# Mutating a minibinder against a MarR family regulator

Our target was a MarR family DNA-binding transcriptional regulator from Micrococcaceae.

Target sequence: MNKGIATRSLYPLFSELTRLETELWDGLDNTLRKEYGLPMSRFEPMAVMDRLGACRVLDVATALAISVGGTSKLIDRIEKSGYCRRRNNPDDRRSSLIELTAEGRTILERARRTVDAELELRLAPAMSQQGAEELMELLRRLRDVSPMAAVGRSS

Starting minibinder sequence: GIIDEAEELLRRVASGKSKPTPEEIEELERIVMSSSAEEIKEIAALFNYFIENVDDDDDNDAGLDNLLDFLRIFKLFAWFVLSLSQ

This is the structural model for those sequences.
Amino acid sequence: MNKGIATRSLYPLFSELTRLETELWDGLDNTLRKEYGLPMSRFEPMAVMDRLGACRVLDVATALAISVGGTSKLIDRIEKSGYCRRRNNPDDRRSSLIELTAEGRTILERARRTVDAELELRLAPAMSQQGAEELMELLRRLRDVSPMAAVGRSS
Amino acid sequence: GIIDEAEELLRRVASGKSKPTPEEIEELERIVMSSSAEEIKEIAALFNYFIENVDDDDDNDAGLDNLLDFLRIFKLFAWFVLSLSQ
């Protein structure tokens, strides 16, 4: 059996993936802004902070794959909202530790449930549980052959 | 050239009050699909530059959010182009 799509253009597949991703992101972004005043661009770094615990700007920048300077600006704005704080790092005076506040953790948990519910609403009518599992497997295989993943590993 | 086109586009997105438009996303797609792997790295550096230098305005930080959303989309297009080089 032909396991690939070597005889046909893959651009229409990519176009569908891009359209779907953009529509889902915009829907989530609109919902989070409306319900919490929290853009998706702020949701993601907060989720990183929650996963890492007390961490440095560099740790967040690495996880988001953006510059340290840009990450610092983003963290400043999250801090102004009251959702994270900077502390002196007792082990290294040249860096700060960043952590979510209690308020930040609370809003993040609510936002996660909203994200899960929105994704269920938008995706479940189009596929069964088995269909979702099969799609996940395909997407994971695509990511495993990606040159972006190899670049990150070889640094 | 293609890098100048990318710079102009990012400047518009950084100064915009609204999320990137479908037209701006299509322009980014065209730019990335026309780019070499080396040019994709240069565009990534432009994103870092604009994100680091976005106005630090207390009233509204739409430019930062817009650039971060645009970077996410750029990564999708870059992934596609770089994957085809295998």

Every structure and every change in binding described here was predicted by computation, and none was confirmed by measurement.

## E52K/L68N

We begin with E52K/L68N. In helix 3 of the binder, E52 hydrogen-bonded to target S67 and rested against G69, while in helix 4, L68 lay against target S41 and L74.

When these mutations were introduced, predicted binding was severely impaired. K52 gave up the glutamate's contacts for a backbone hydrogen bond to target K73, and N68 kept only target L74. Either the lost serine bond or a polar amide beside a hydrophobic leucine could have been responsible. The starting design remained the parent sequence, the one on which further variants were built.

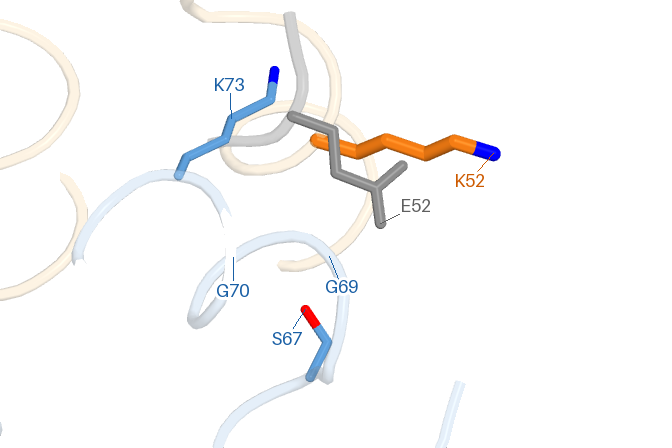
E52K is shown with target S67, G69, G70 and K73, with the old side chain in gray, the new one in orange and target residues in blue. In every panel, a dashed line is a polar contact in that particular model; a bond that most other predictions lack is treated as absent in the text.

## D56W/D57V/L64Y

In the binder loop before helix 4, D56 formed a salt bridge with target R77, and D57 had no lasting partner. Binder L64, in the helix itself, nestled against target K73, L74 and R77.

Next to the parent sequence, D56W/D57V/L64Y was predicted to bind far worse, and it was dropped. Neither new loop residue held on to the target. Y64 kept the leucine's neighbors and hydrogen-bonded to the backbone of target G70 and L74, but binder V54 lost its backbone bond to target K73. The bulky ring may have displaced the loop, although removing two negative charges near basic target residues could also have hurt.

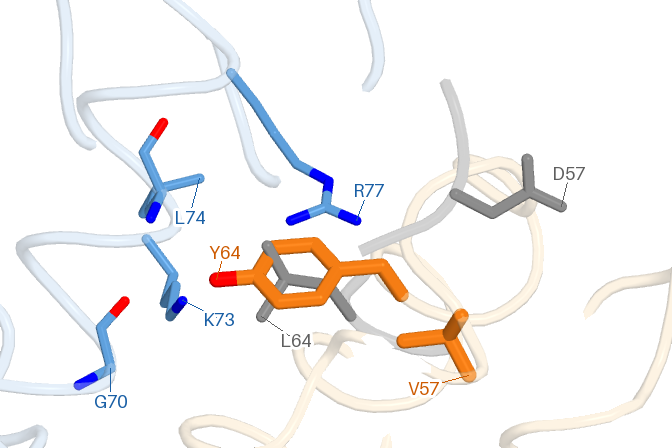
L64Y and D57V are shown with target G70, K73, L74 and R77.

## D56W/F80V

Here D56W again replaced the aspartate paired with target R77, while F80V removed a helix 4 ring that lay against target Y11 and F14.

With these mutations, the modelled interaction was essentially undisturbed, and the parent sequence stayed. This time W56 leaned on target K73 and R77, and V80 still reached both aromatic residues. New salt bridges, from binder D58 to target R77 and binder K19 to target D26, may have compensated for any loss.

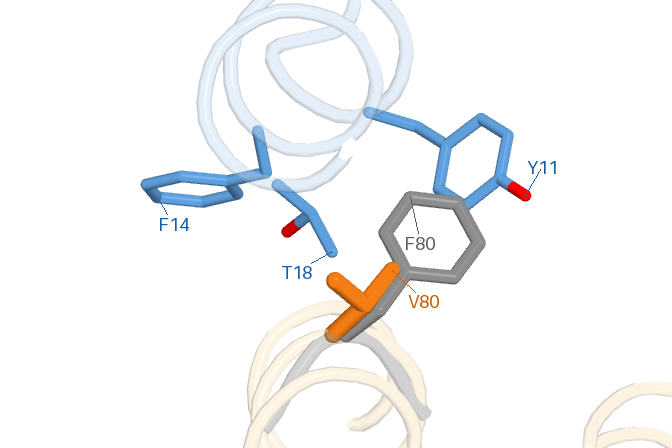
F80V is shown with target Y11, F14 and T18, with the old binder laid onto the new pose.

## A44K/K75M

Now consider A44K/K75M. Binder A44, in helix 3, had no persistent contact, and K75, in helix 4, only grazed the target's L64 and A65.

The pair strengthened predicted binding, and this variant became the parent sequence. K44 hydrogen-bonded to the backbone of target A65 and touched V151, while M75 settled against target M148 and V151. Binder N48 also gained a bond to the backbone of target S67. Methionine plausibly suited that nonpolar patch better than a charged lysine, but neither mutation was tested alone.

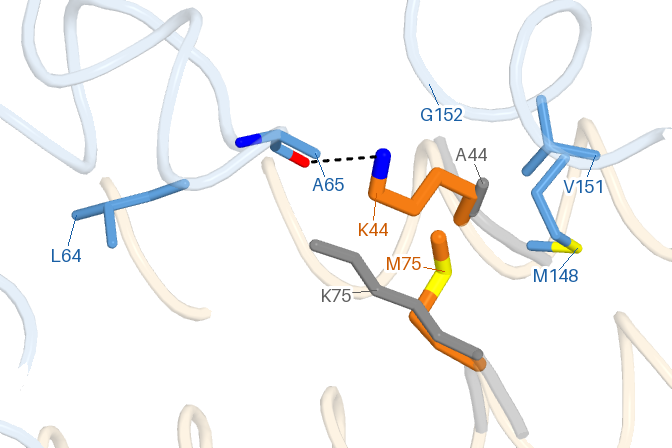
K75M and A44K are shown with target L64, A65, M148, V151 and G152.

## F80Y/S85N

Toward the end of helix 4, F80Y added a hydroxyl to the ring facing target Y11 and F14, and S85N changed a serine with no regular partner.

The computed verdict was neutral for binding, so the variant was set aside. Y80 kept both aromatic neighbors and N85 stayed unengaged. Binder W79 lost its hydrogen bond to target S146, apparently at little cost.

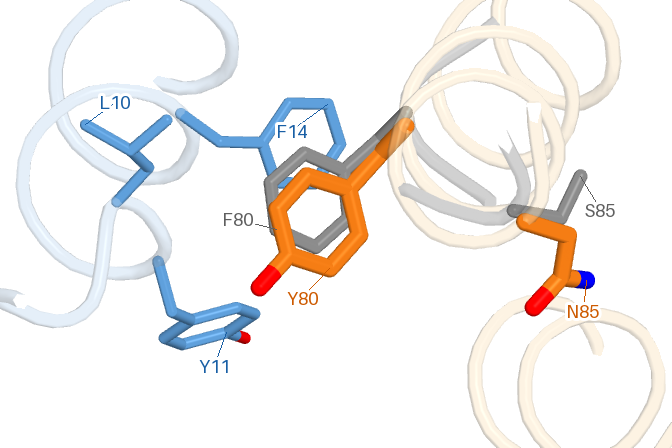
F80Y and S85N are shown with target L10, Y11 and F14.

## F80Y/L84V

The same change beside target Y11 and F14 came next with L84V, which shortened a helix 4 leucine that made no stable contact.

Once both were in place, the prediction was for little change, and neither was kept. Y80 behaved as before, V84 touched target L10, and binder S83 reached target P147. These contacts were perhaps too peripheral to matter.

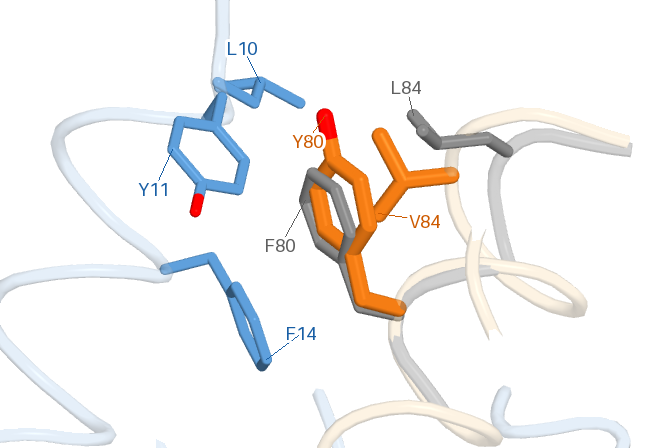
F80Y and L84V are shown with target L10, Y11 and F14.

## E29G/D65L

E29G/D65L replaced two acidic binder residues. E29, in helix 2, hydrogen-bonded to target Y11. D65, in helix 4, touched target P39, hydrogen-bonded to S41 and formed a salt bridge with R42.

Compared with the parent sequence, this variant was expected to bind worse, and it was discarded. G29 let go of the target, and L65 retained only P39. The missing carboxylate interactions were the likely cause, although glycine may also have loosened its helix.

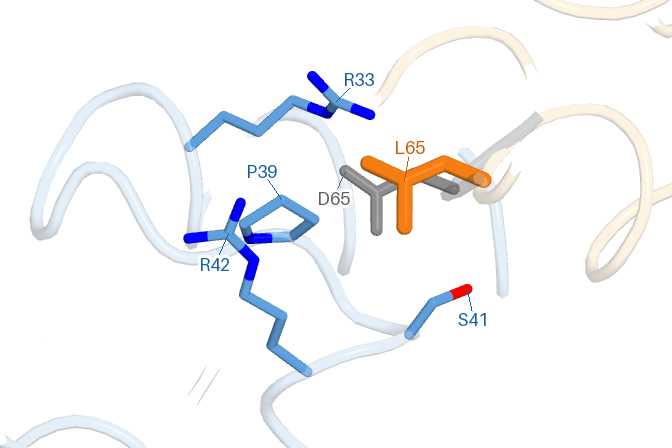
D65L is shown with target R33, P39, S41 and R42.

## L64M/F80Y/S85N

F80Y/S85N then returned together with L64M. In the parent sequence, binder L64 contacted target L74 and R77, F80 faced target Y11 and F14, and S85 was free.

Owing to this combination, the predicted interaction was reinforced, and all three mutations entered the parent sequence. M64 spanned target K73, L74 and R77, while Y80 and N85 added no partners. Since F80Y/S85N alone had been neutral, the gain pointed to L64M. A flexible, unbranched methionine probably fitted well along the leucine and the hydrocarbon stems of the two basic residues, even though binder V54 and D61 lost some packing there.

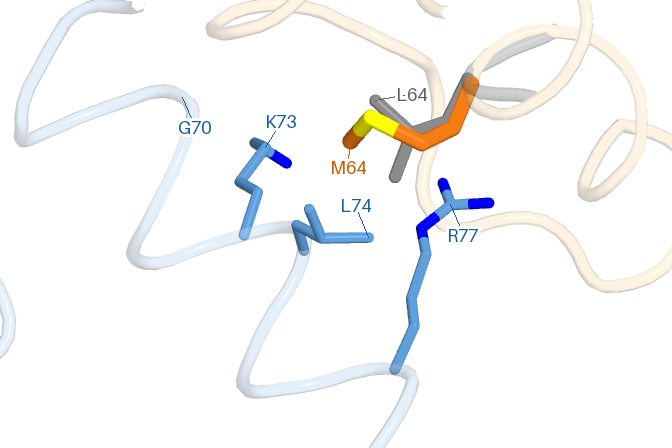
L64M is shown with target G70, K73, L74 and R77.

## I25R/L71F

Next came I25R/L71F. Binder I25, in helix 2, had no steady partner, and L71, in helix 4, just brushed target I66.

These mutations left predicted binding about the same and were not carried forward. R25 formed a salt bridge with target D26, and F71 covered target A65 and I66. The cost of stripping water from the charges and ordering larger side chains may have cancelled the benefit.

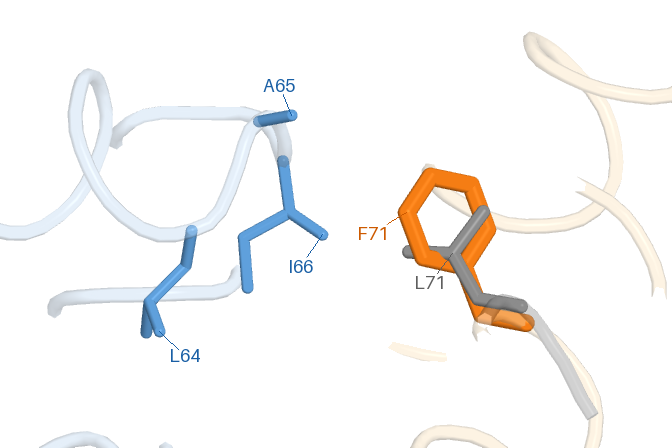
L71F is shown with the target's L64, A65 and I66.

## A37N/N48W/L71V

In binder helix 3, A37 was unengaged, whereas N48 sat against target S67 and hydrogen-bonded to its backbone. Binder L71, as we saw, lightly touched target I66.

For A37N/N48W/L71V, the predicted verdict was strongly destabilizing for binding, and the parent sequence stood. W48 spread over target A65, I66 and S67 without the hydrogen bond, and binder K44 lost its bond to target A65. N37 and V71 made no lasting contact. A reasonable reading is that tryptophan disrupted the polar fit to this target loop, though the other mutations may have contributed.

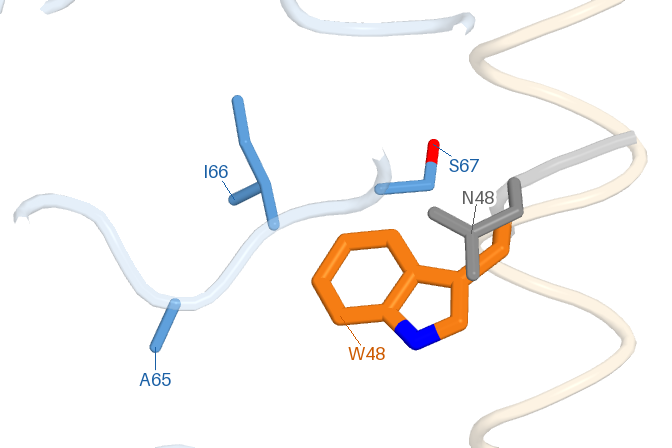
N48W is shown with target A65, I66 and S67.

## I51F/D61E

I51F/D61E enlarged two binder side chains. I51, in helix 3, rested on target G70, and D61, in helix 4, formed a salt bridge with target R77.

With both introduced, computed binding was impaired, so the variant went no further. F51 contacted target I66 in place of G70, and E61 paired with target R42 in place of R77. The smaller originals presumably matched the local spacing better.

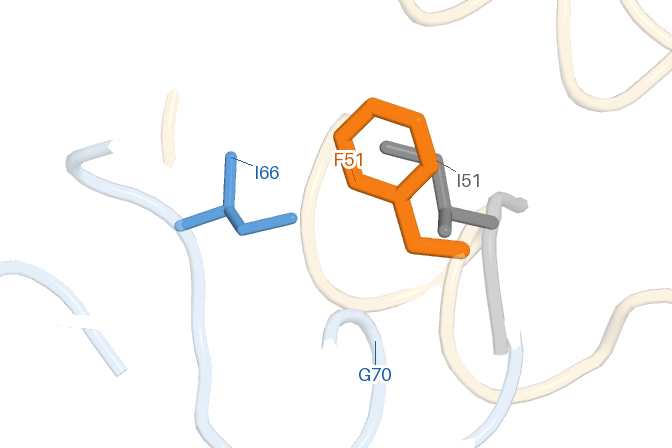
I51F is shown with target I66 and G70.

## M33V/A37S/W79E

This variant involved three binder helices. M33, in helix 2, skimmed target Y11 and F14, while A37 in helix 3 and W79 in helix 4 had no consistent contacts in the parent sequence.

Against that parent, M33V/A37S/W79E was predicted to bind much worse and was rejected. None of the new residues engaged the target, and the contacts did not explain so large a loss.

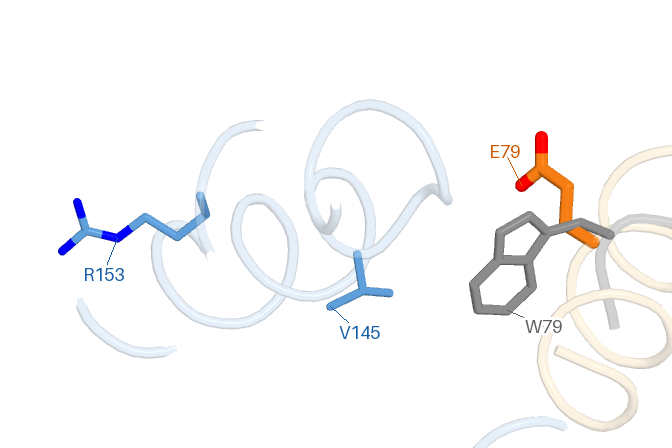
W79E is shown with target V145 and R153.

## D55E/Y80I

Turning to D55E/Y80I, binder loop residue D55 made a backbone hydrogen bond to target R77, and Y80 lay against target Y11 and F14.

As a result of these mutations, the modelled interaction was undermined, and neither was retained. E55 preserved the backbone bond, but I80 reached only F14. Losing Y11 may have mattered. Recall, though, that valine had touched both rings in an earlier neutral variant, so position 80 did not seem to demand an aromatic residue, and D55E may have shared the blame.

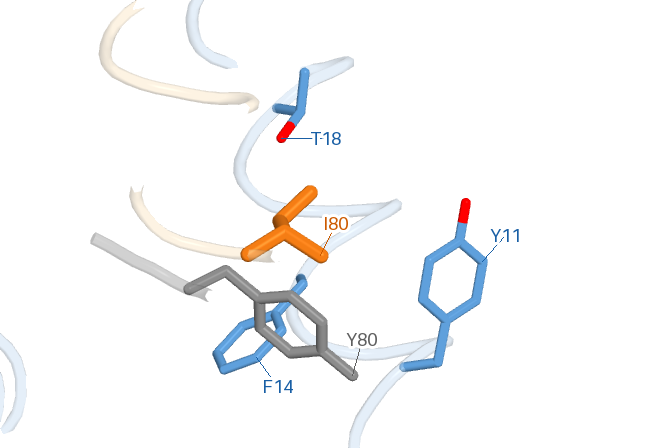
Y80I is shown with target Y11, F14 and T18.

## R72W/L76H/F77I

All three of these positions lay in binder helix 4. R72 formed a salt bridge with target E21 and leaned on W25, L76 also touched target E21, and F77 met target F14.

R72W/L76H/F77I greatly weakened predicted binding, leaving the parent sequence in place. W72 contacted target E21, T22 and W25, H76 hydrogen-bonded to E21, and I77 scarcely reached F14. The new contacts probably could not replace a charge pair and a contact between aromatic rings.

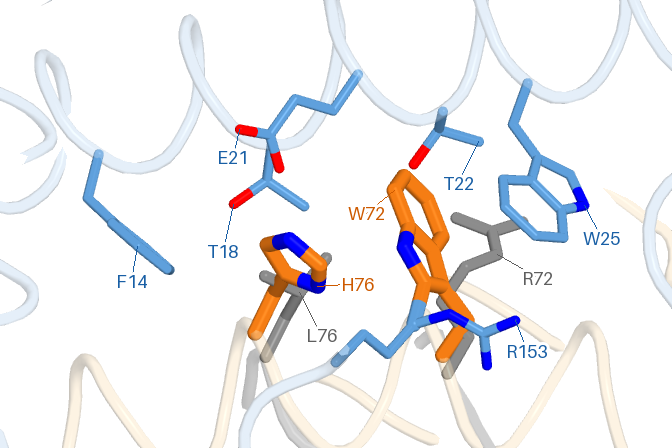
R72W and L76H are shown with target F14, T18, E21, T22, W25 and R153.

## E29D/D61Y/L68Q

E29D shortened the binder side chain bonded to target Y11, D61Y replaced the one paired with target R77, and L68Q changed the leucine against target S41 and L74.

The computed verdict was heavily destabilizing for binding, and the variant was dropped. It could not be placed reliably on the target, so its contacts were unknown. Both variants with an amide at position 68 fared badly, suggesting a need for hydrophobicity there, but each carried other mutations.

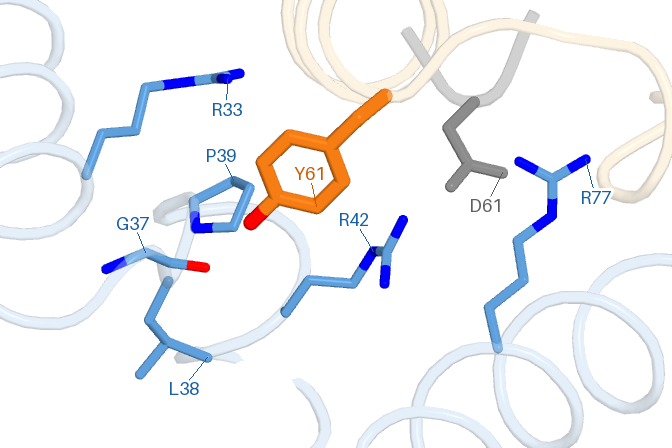
D61Y is shown with target residues including P39, R42 and R77, with the variant laid onto the earlier design's pose.

## G16S/F77Y

G16S altered a binder loop glycine with no stable target contact, and F77Y added a hydroxyl to the helix 4 ring beside target F14.

When these were introduced, predicted binding hardly changed, and the parent sequence was kept. S16 remained unengaged, while Y77 held F14 and also touched target T18. Keeping the ring was apparently sufficient.

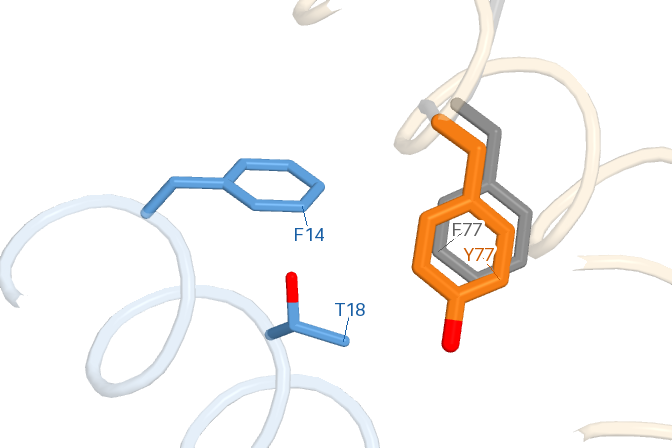
F77Y is shown with target F14 and T18.

## What the predictions favored

The best design carried A44K/L64M/K75M/F80Y/S85N. It was predicted to bind better than the start, with a confidently modelled interface.

Final sequence: GIIDEAEELLRRVASGKSKPTPEEIEELERIVMSSSAEEIKEIKALFNYFIENVDDDDDNDAGMDNLLDFLRIFMLFAWYVLSLNQ

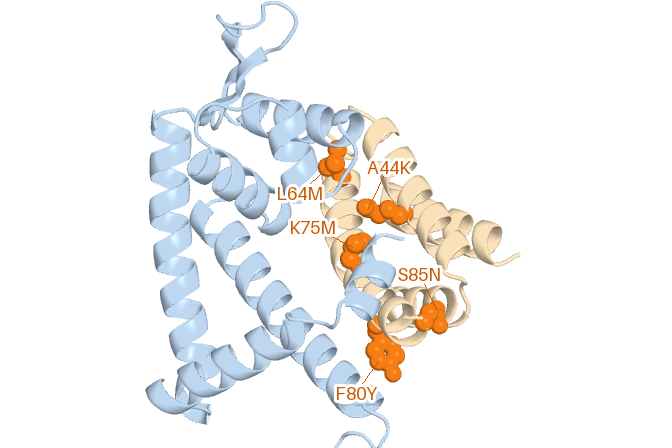
The whole final complex is shown with the target in pale blue, the binder in pale orange and the side chains that differ from the start as orange spheres.

So what did this target want? Along binder helix 4, the predictions favored methionine at 64 against target K73, L74 and R77, the most clearly isolated gain. From grouped mutations, they also favored leucine at 68 against target L74, methionine at 75, an aromatic ring at 77 beside target F14, and a side chain at 80 that reached both target Y11 and F14.

Around those residues, they favored well-matched polar partners: binder D61, D65 and R72 for target R77, R42 and E21, respectively, and binder E29 for target Y11. In helix 3, binder K44, N48 and E52 hydrogen-bonded to the target loop at A65 and S67, with binder I51 against target G70.

The predictions argued against variants that put bulky rings at binder positions 48, 51, 61, 64 or 72, made position 68 polar, or stripped away those polar partners. M33V/A37S/W79E was also a combination to avoid, for unclear reasons. Extra contacts alone often brought no predicted gain, and both improvements came while the main existing interactions were preserved.